# A helical minibinder against the Plasmodium RESA N-terminal domain

The starting design was a 64-residue, three-helix minibinder set against a largely helical surface of a Plasmodium RESA N-terminal domain-containing protein. All structures and effects described here were computed, and none was confirmed by experiment.

Target sequence: MNLKKPINYYDLWRRVVKNEENKFNLLRRNLYQNYLKLRNKSRLPPDTLNNILNECNMVVKKYNNNYHKTINEIFQGWSTVTPHNILEFRMFVMACRLAWRRIIKNLHTEYTELIKRSFK

Starting binder sequence: NDEEKDKELDKIEELLKEMDVEEIVSTVNRFGRKLRKVSGDPSQELRVLKEMRSVAEKLLKKKQ

Backbone model:
């Protein structure tokens, strides 16, 4: 009989989700700072700059929605949201991290391309 | 043993890094269900992970 404390997979999962949310939010902030740097060097009219920002915000919103949708699909695919053992937990975490990493990469690419086109 | 399963998971993770979101979710859900069916049997758990790695390798070959 193992007398060690049982692993609280819900608590570990909360930590994983928080860390990935922090990465996503850090990227959003960094992308906005890039917009600001280019805006401050630009001679474009204010209405044009606001339209560019609105497009940037739409890109961020799209990938934020993809991010939340992906979480729901992974949870629903496993019947119940809480893993039953360490191996299930690791596969679940791996799936979440890899899918979120891909979404973050796609956000960075699309936002950066939009900025490049807009501030040429 | 736990070490062998960890090594298979590491290999699977590296293969899945090259896939898009839908492939990652589909593959993990498929093999997560298989893994749950054999939960508690270490040799069967390892077998499922090796099968998962093999399927991931095949998926990547088709994309190249």
């Amino acid at each position: 009989m193992n007398l060690k404390k049982p692993i609280n997979y819900y608590d570990l999962w909360r930590r994983v989700v928080k860390n990935e949310e922090n990465k996503f939010n850090l990227l959003r902030r960094n992308l906005y700072q890039n917009y600001l740097k280019l805006r401050n060097k630009s001679r474009l009219p204010p209405d044009t700059l606001n339209n560019i920002l609105n497009e940037c915000n739409m890109v961020v919103k799209k990938y934020n929605n993809n991010y939340h949708k992906t979480i729901n699909e992974i949870f629903q695919g496993w019947s119940t949201v809480t893993p039953h053992n360490i191996l299930e937990f690791r596969m679940f975490v791996m799936a979440c991290r890899l899918a979120w990493r891909r979404i973050i990469k796609n956000l960075h690419t699309e936002y950066t391309e939009l900025i490049k086109r807009s501030f040429k | 043993n736990d070490e062998e399963k960890d090594k298979e998971l590491d290999k699977i993770e590296e293969l899945l890094k090259e896939m898009d979101v839908e492939e990652i979710v589909s593959t993990v859900n498929r093999f997560g269900r298989k893994l749950r069916k054999v939960s508690g049997d270490p040799s069967q758990e390892l077998r499922v992970l090796k099968e998962m790695r093999s399927v991931a390798e095949k998926l990547l070959k088709k994309k190249q």

Binder helix 1 laid L9, I12, E13, L16 and K17 along target L87, R90, M94 and L98. Helix 2 covered target I74, L87, M91, A95, A99 and I103, while helix 3 reached L87 and M91. Salt bridges joined binder D6 to target R90 and binder R36 to target E88.

Each mutant was made from, and compared with, the best design so far, called the working design. Below, residues numbered up to 64 belong to the binder, and all higher numbers to the target.

## Helices 1 and 2

L9F, E18K and M19L together made predicted binding no different, so the starting design stayed. In helix 1, F9 kept leucine's contacts with L87 and R90 and extended to M91 and M94, with no net benefit in this combination. K18 still only grazed R102, and L19 preserved the loop's backbone hydrogen bond to it.

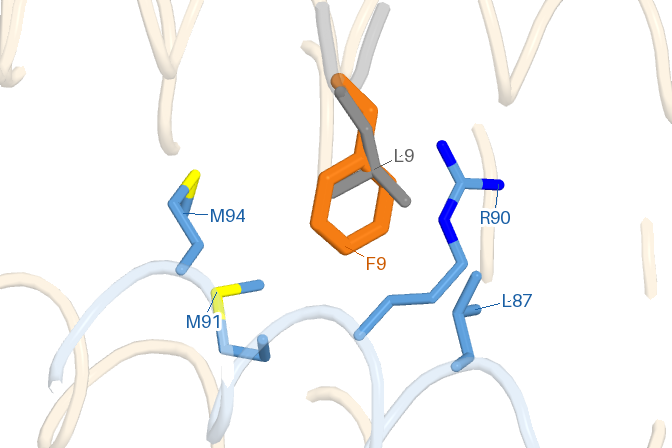
L9F beside target L87, R90, M91 and M94, with the old side chain gray, the new one orange and target residues blue. In every panel, a dashed line is a polar contact in that particular model; a bond that most other predictions lack is treated as absent in the text.

With V25S, predicted affinity went down, and the mutation was dropped. In helix 2, valine had packed against I74, whereas serine hydrogen-bonded to E73. An exposed hydrogen bond competes with water and probably could not repay the lost hydrophobic contact.

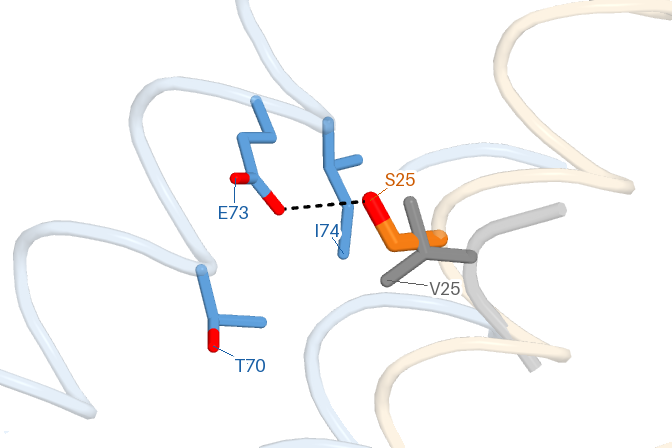
V25S with target T70, E73 and I74.

## Around target L87 and E88

Against the working design, the mutant E13K, S39R, L49Q likely lost on binding and was set aside. In the loop after helix 2, R39 exchanged serine's hydrogen bond to N85 for contacts with H84 and a salt bridge to E88. Q49 still met L87, but K13 lost L98, and binder L9, I12 and V28 each lost a hydrophobic contact. No single mutation could be blamed.

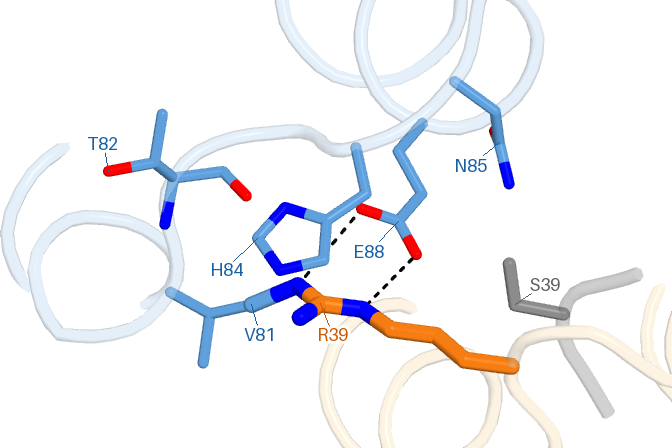
S39R with target V81, T82, H84, N85 and E88.

E45L made predicted binding weaker and was discarded. The helix 3 glutamate had rested against L87, yet leucine found no steady partner, and the hydrogen bond from S39 to N85 disappeared. A hydrophobic neighbour did not guarantee a fit for a hydrophobic side chain.

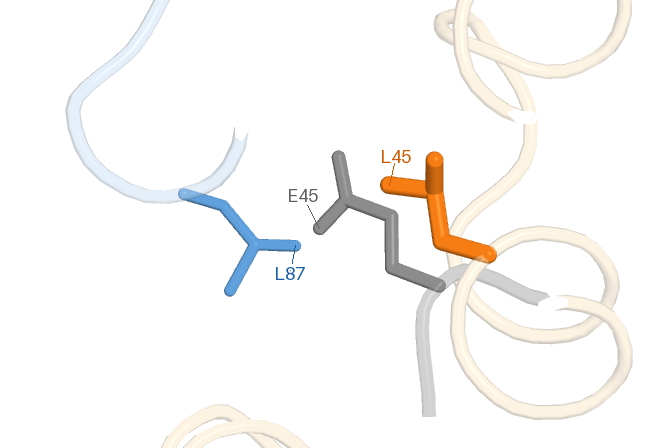
E45L beside target L87.

For L35K, predicted affinity fell sharply, and leucine stayed. It had packed from helix 2 against L87 and M91. The mutant could not be placed reliably on the target, plausibly because burying a charge among these nonpolar side chains is costly.

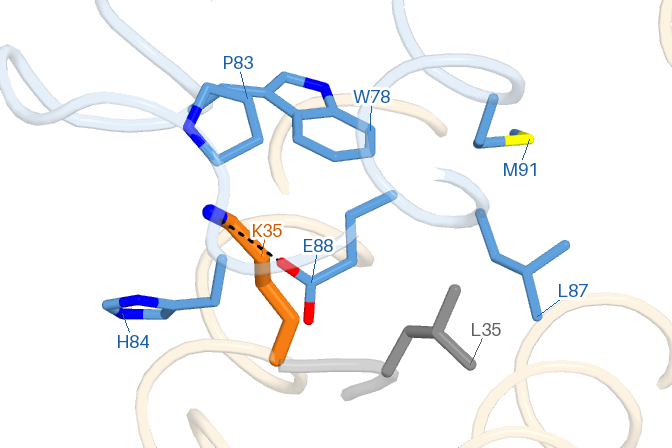
L35K with target W78, P83, H84, L87, E88 and M91.

## The rim of the interface

K17R likely tied with the working design on binding and was not adopted. At the end of helix 1, arginine reproduced lysine's packing on L98 and backbone hydrogen bond to R102. Either long side chain seemed to serve.

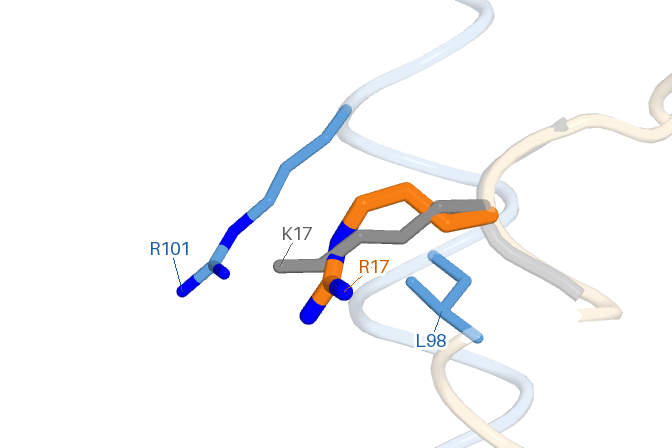
K17R with target L98 and R101.

N29K made no appreciable difference to predicted binding, so it was left out. The helix 2 asparagine had brushed E73 and I74, and lysine brushed only I74, forming no salt bridge with the nearby glutamate.

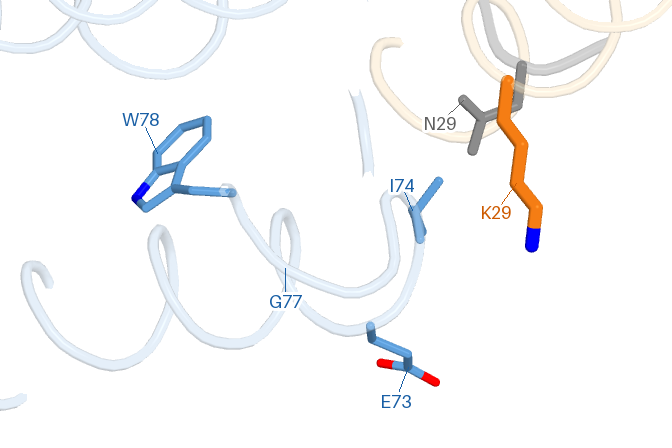
N29K with target E73, I74, G77 and W78.

With S39T, predicted affinity went up, and this mutant became the working design. Threonine gave up the hydrogen bond to N85 and only skimmed N85 and E88, so its own contacts did not explain the gain. Elsewhere, L9 reached M91, V25 reached E73 and R33 hydrogen-bonded to the G77 backbone, while L35 lost M91 and L49 lost L87. The branched side chain may have shifted the loop and reseated the binder.

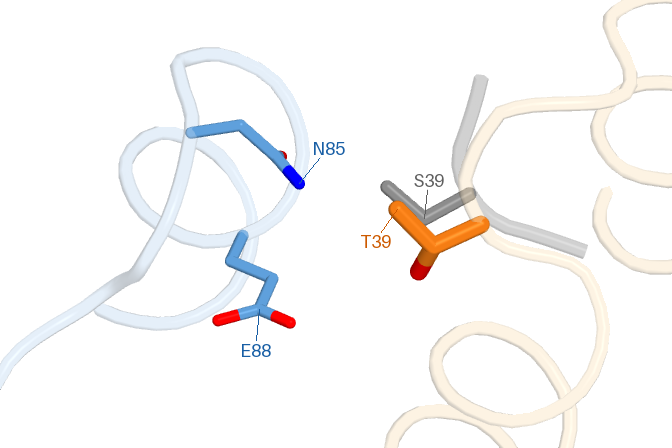
S39T with target N85 and E88.

## The hydrophobic face and its borders

Against this working design, E13Q, L16W and E18R together likely lost on binding and were not kept. W16 extended leucine's packing on M94 and L98 to M91 and A95, and gained a backbone hydrogen bond to R102. However, Q13 and K17 both lost L98, and R18 remained marginal. The bulky ring may have displaced its neighbours, though its effect was not isolated.

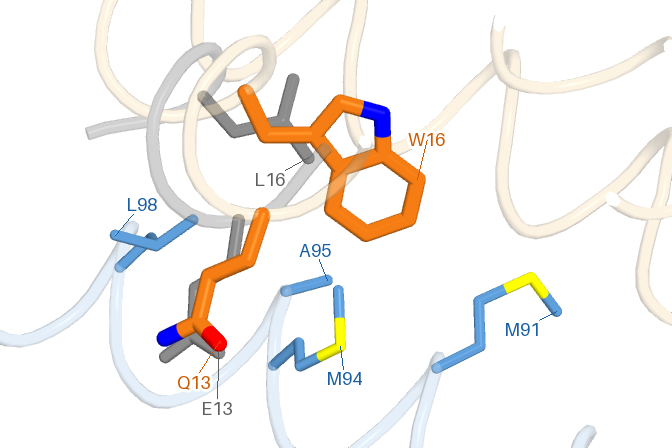
L16W and E13Q with target M91, M94, A95 and L98.

D20F, V28R and E45M made predicted binding much weaker and were dropped. D20 had grazed R102 from a loop, V28 had packed against W78 and A95, and E45 against L87. No dependable bound structure emerged. A long, charged arginine in valine's nonpolar niche was a plausible cause, but the other mutations could have contributed.

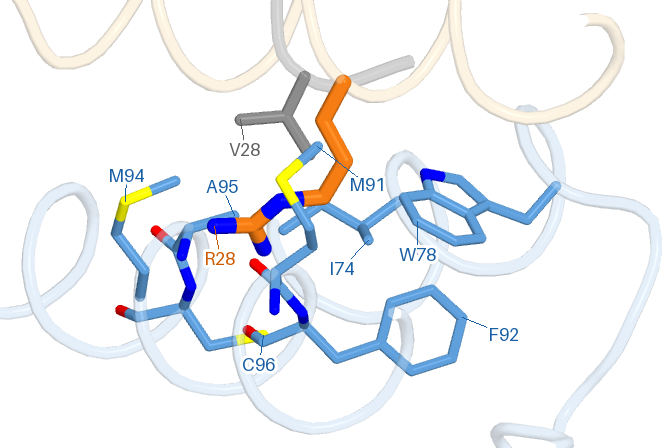
V28R laid onto the earlier design's pose, near target W78, M91, F92 and A95.

For N1M, predicted affinity stayed about level, and asparagine remained. Neither side chain made steady contact with the target from the binder's N terminus.

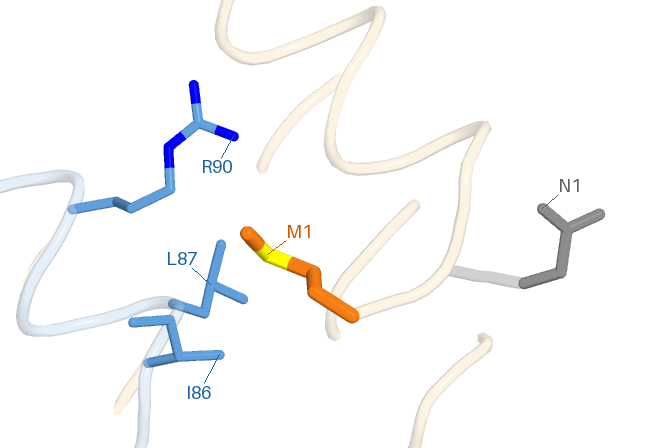
N1M near target I86, L87 and R90, with the old binder laid onto the new pose.

R36Y likely lost heavily to the working design on binding and was rejected. From helix 2, arginine had formed a salt bridge with E88 and a hydrogen bond to the W78 backbone. Tyrosine replaced these with packing on V81 and H84, and N29 lost contact with G77 and W78. This acidic spot appeared to need a positive partner more than an aromatic one.

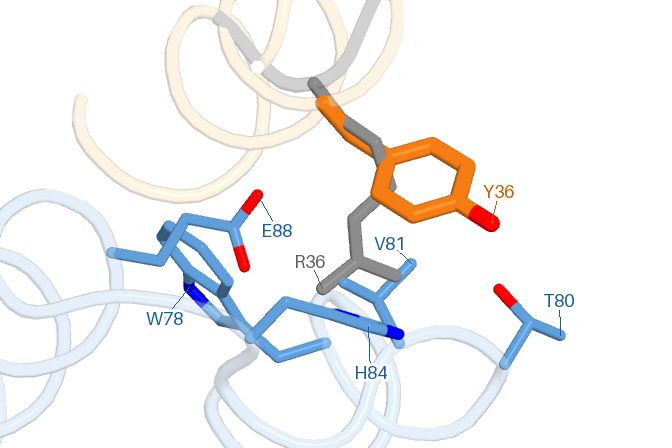
R36Y with target W78, T80, V81, H84 and E88.

L9V, V25T and F31I made predicted binding far weaker and were discarded. L9 had covered L87, R90 and M91, V25 had met E73 and I74, and F31 had grazed M91. The mutant's placement was too uncertain to read. Shortening two hydrophobic side chains and making a third polar may have eroded the packing.

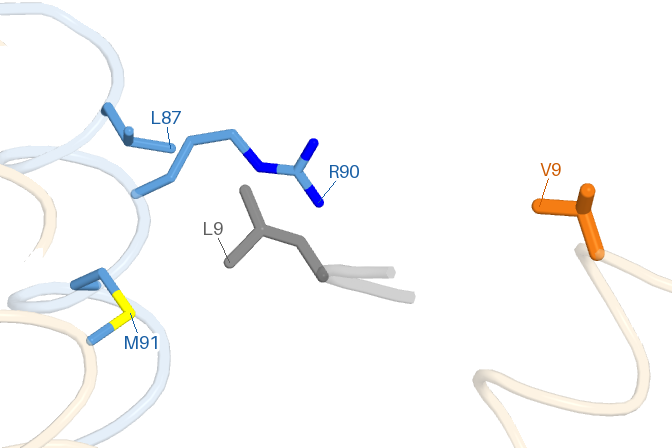
L9V laid onto the earlier design's pose, with target L87, R90 and M91.

With I24F, E45V and M52F, predicted affinity dropped steeply, and none was retained. I24 had nestled against A95, L98 and A99, while in helix 3 E45 met L87 and M52 met M91. There was no trustworthy model of the complex, so crowding by the new rings remained only a possibility.

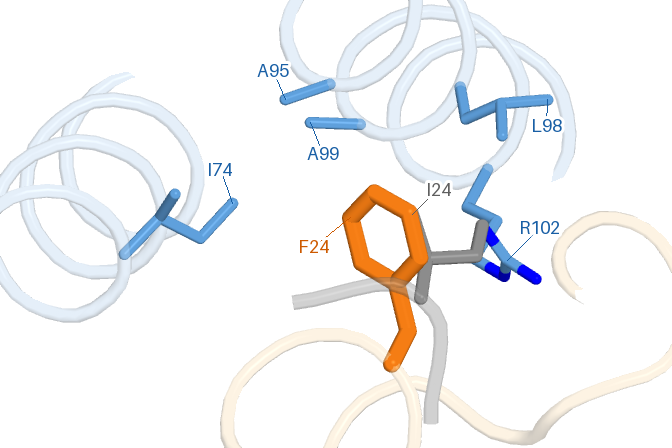
I24F with target I74, A95, L98, A99 and R102.

## Where the helices meet L87 and M91

Against the working design, E45F likely lost on binding by a wide margin, so glutamate stayed. Phenylalanine still touched L87, but binder L35 shifted from L87 to M91, and N29 lost its hydrogen bond to W78. The contacts did not clearly account for so large a loss. Together with E45L, it suggested that this position suited glutamate better than a hydrophobic residue.

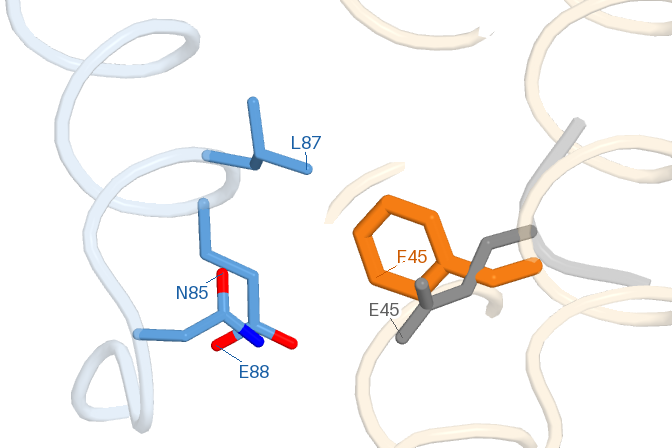
E45F with target N85, L87 and E88.

D6N, L9F and V28G made predicted binding stronger, and all three joined S39T in the working design. N6 replaced the salt bridge to R90 with a hydrogen bond, and F9 added M94 to leucine's contacts. G28 gave up valine's packing on W78 and A95, barely reaching M91, F92 and A95. Binder I12, F31 and L35 all closed onto M91, although I12 and L16 left M94 and D10 lost its salt bridge to R90. Glycine may have made room for this rearrangement. L9F had earlier been part of a tie, and no mutation could take sole credit.

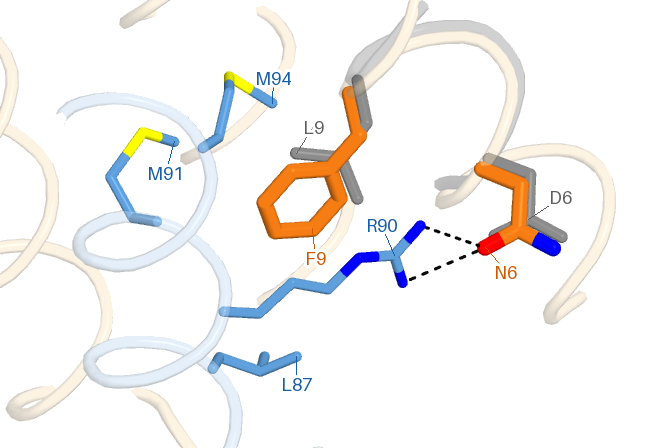
L9F and D6N with target L87, R90, M91 and M94, the old binder laid onto the new pose.

For F9L, E13K and R30K together, predicted affinity went down, and the working design stood. L9 held only L87, losing R90, M91 and M94. K13 kept its packing on M94 and L98 but lost glutamate's salt bridge to R97, while position 30 stayed off the target. Either helix 1 change could have explained the decline.

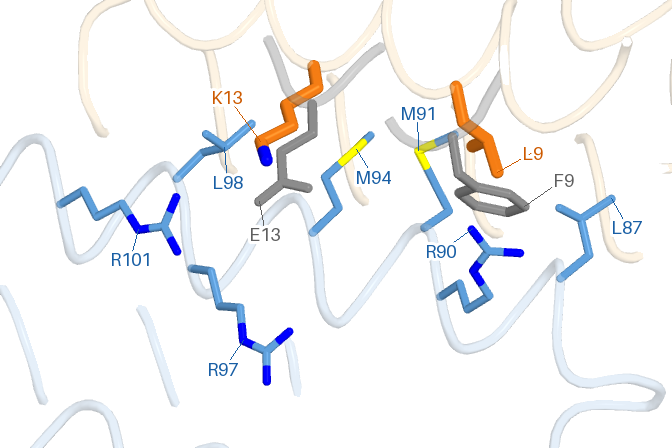
F9L and E13K with target L87, R90, M91, M94, R97, L98 and R101.

## The first loop and helix 2

M19R likely lost badly to the working design on binding and was dropped. Methionine had bonded to R102 only through its backbone, and the mutant gave no reliable pose, so contacts offered little explanation. Since leucine had been tolerated here, a hydrophobic side chain may support the binder's own loop.

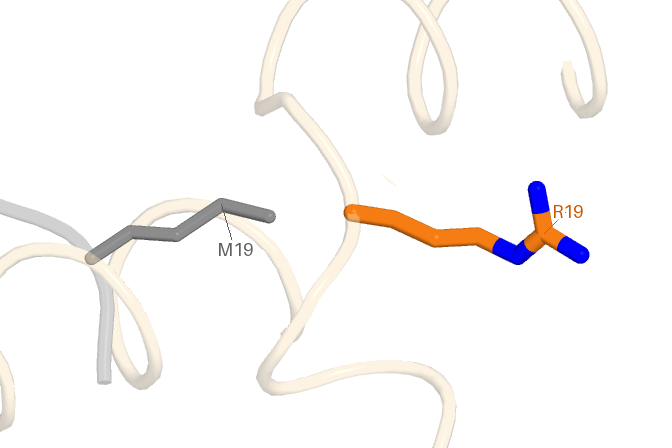
M19R laid onto the earlier design's pose, with no target residue close enough to draw.

I12Y, I24M and G32Q made predicted binding much weaker and were not kept. I12 had packed against M91, I24 against A95, L98 and A99, and G32 had lain just beside E88, M91 and F92. The mutant could not be positioned with confidence. Larger side chains at 12 and 32 may have held the helices off the target.

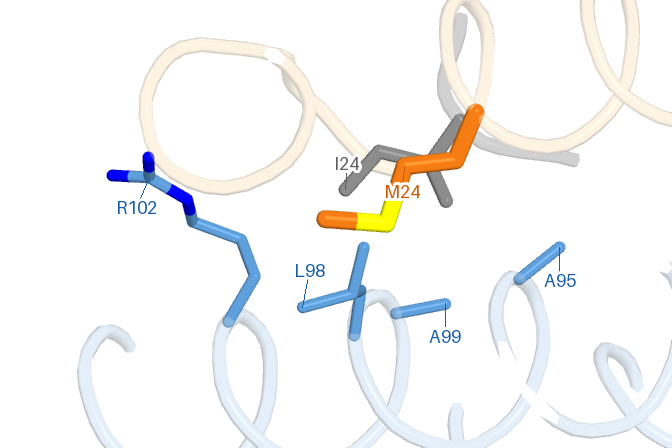
I24M laid onto the earlier design's pose, with target A95, L98, A99 and R102.

## What this target wants from a binder

The best design carried D6N, L9F, V28G and S39T. Its modelled interface was confident, and its predicted binding was far stronger than the starting design's.

Final binder sequence: NDEEKNKEFDKIEELLKEMDVEEIVSTGNRFGRKLRKVTGDPSQELRVLKEMRSVAEKLLKKKQ

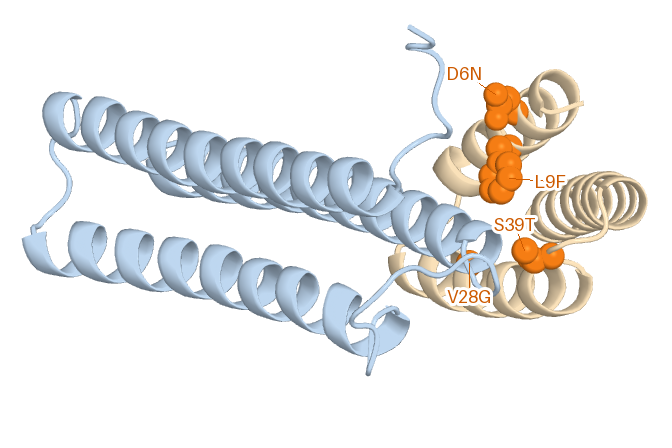
The final complex, with the target pale blue, the binder pale orange and side chains that differ from the start as orange spheres.

The predictions favored close hydrophobic cover of target L87, M91, M94 and L98 by binder F9, I12, L16, F31 and L35. V21, I24 and V25 continued that cover over I103, A95, A99 and I74. The best design had glycine at 28 and 32, where helix 2 passed close to M91, although F9, G28 and N6 succeeded only as a group.

Around this patch, the predictions favored arginine at 36 for target E88, threonine at 39 and glutamate at 45. E13 paired with R97, N6 with R90, and the backbone at 17 and 19 with R102. Positions 1, 17, 18 and 29 tolerated the substitutions tried.

They disfavored lysine at 35, arginine at 19, serine at 25, tyrosine at 36 and hydrophobic replacements at 45. Combinations that altered I24 or replaced E13 also fared worse, though those effects were never isolated.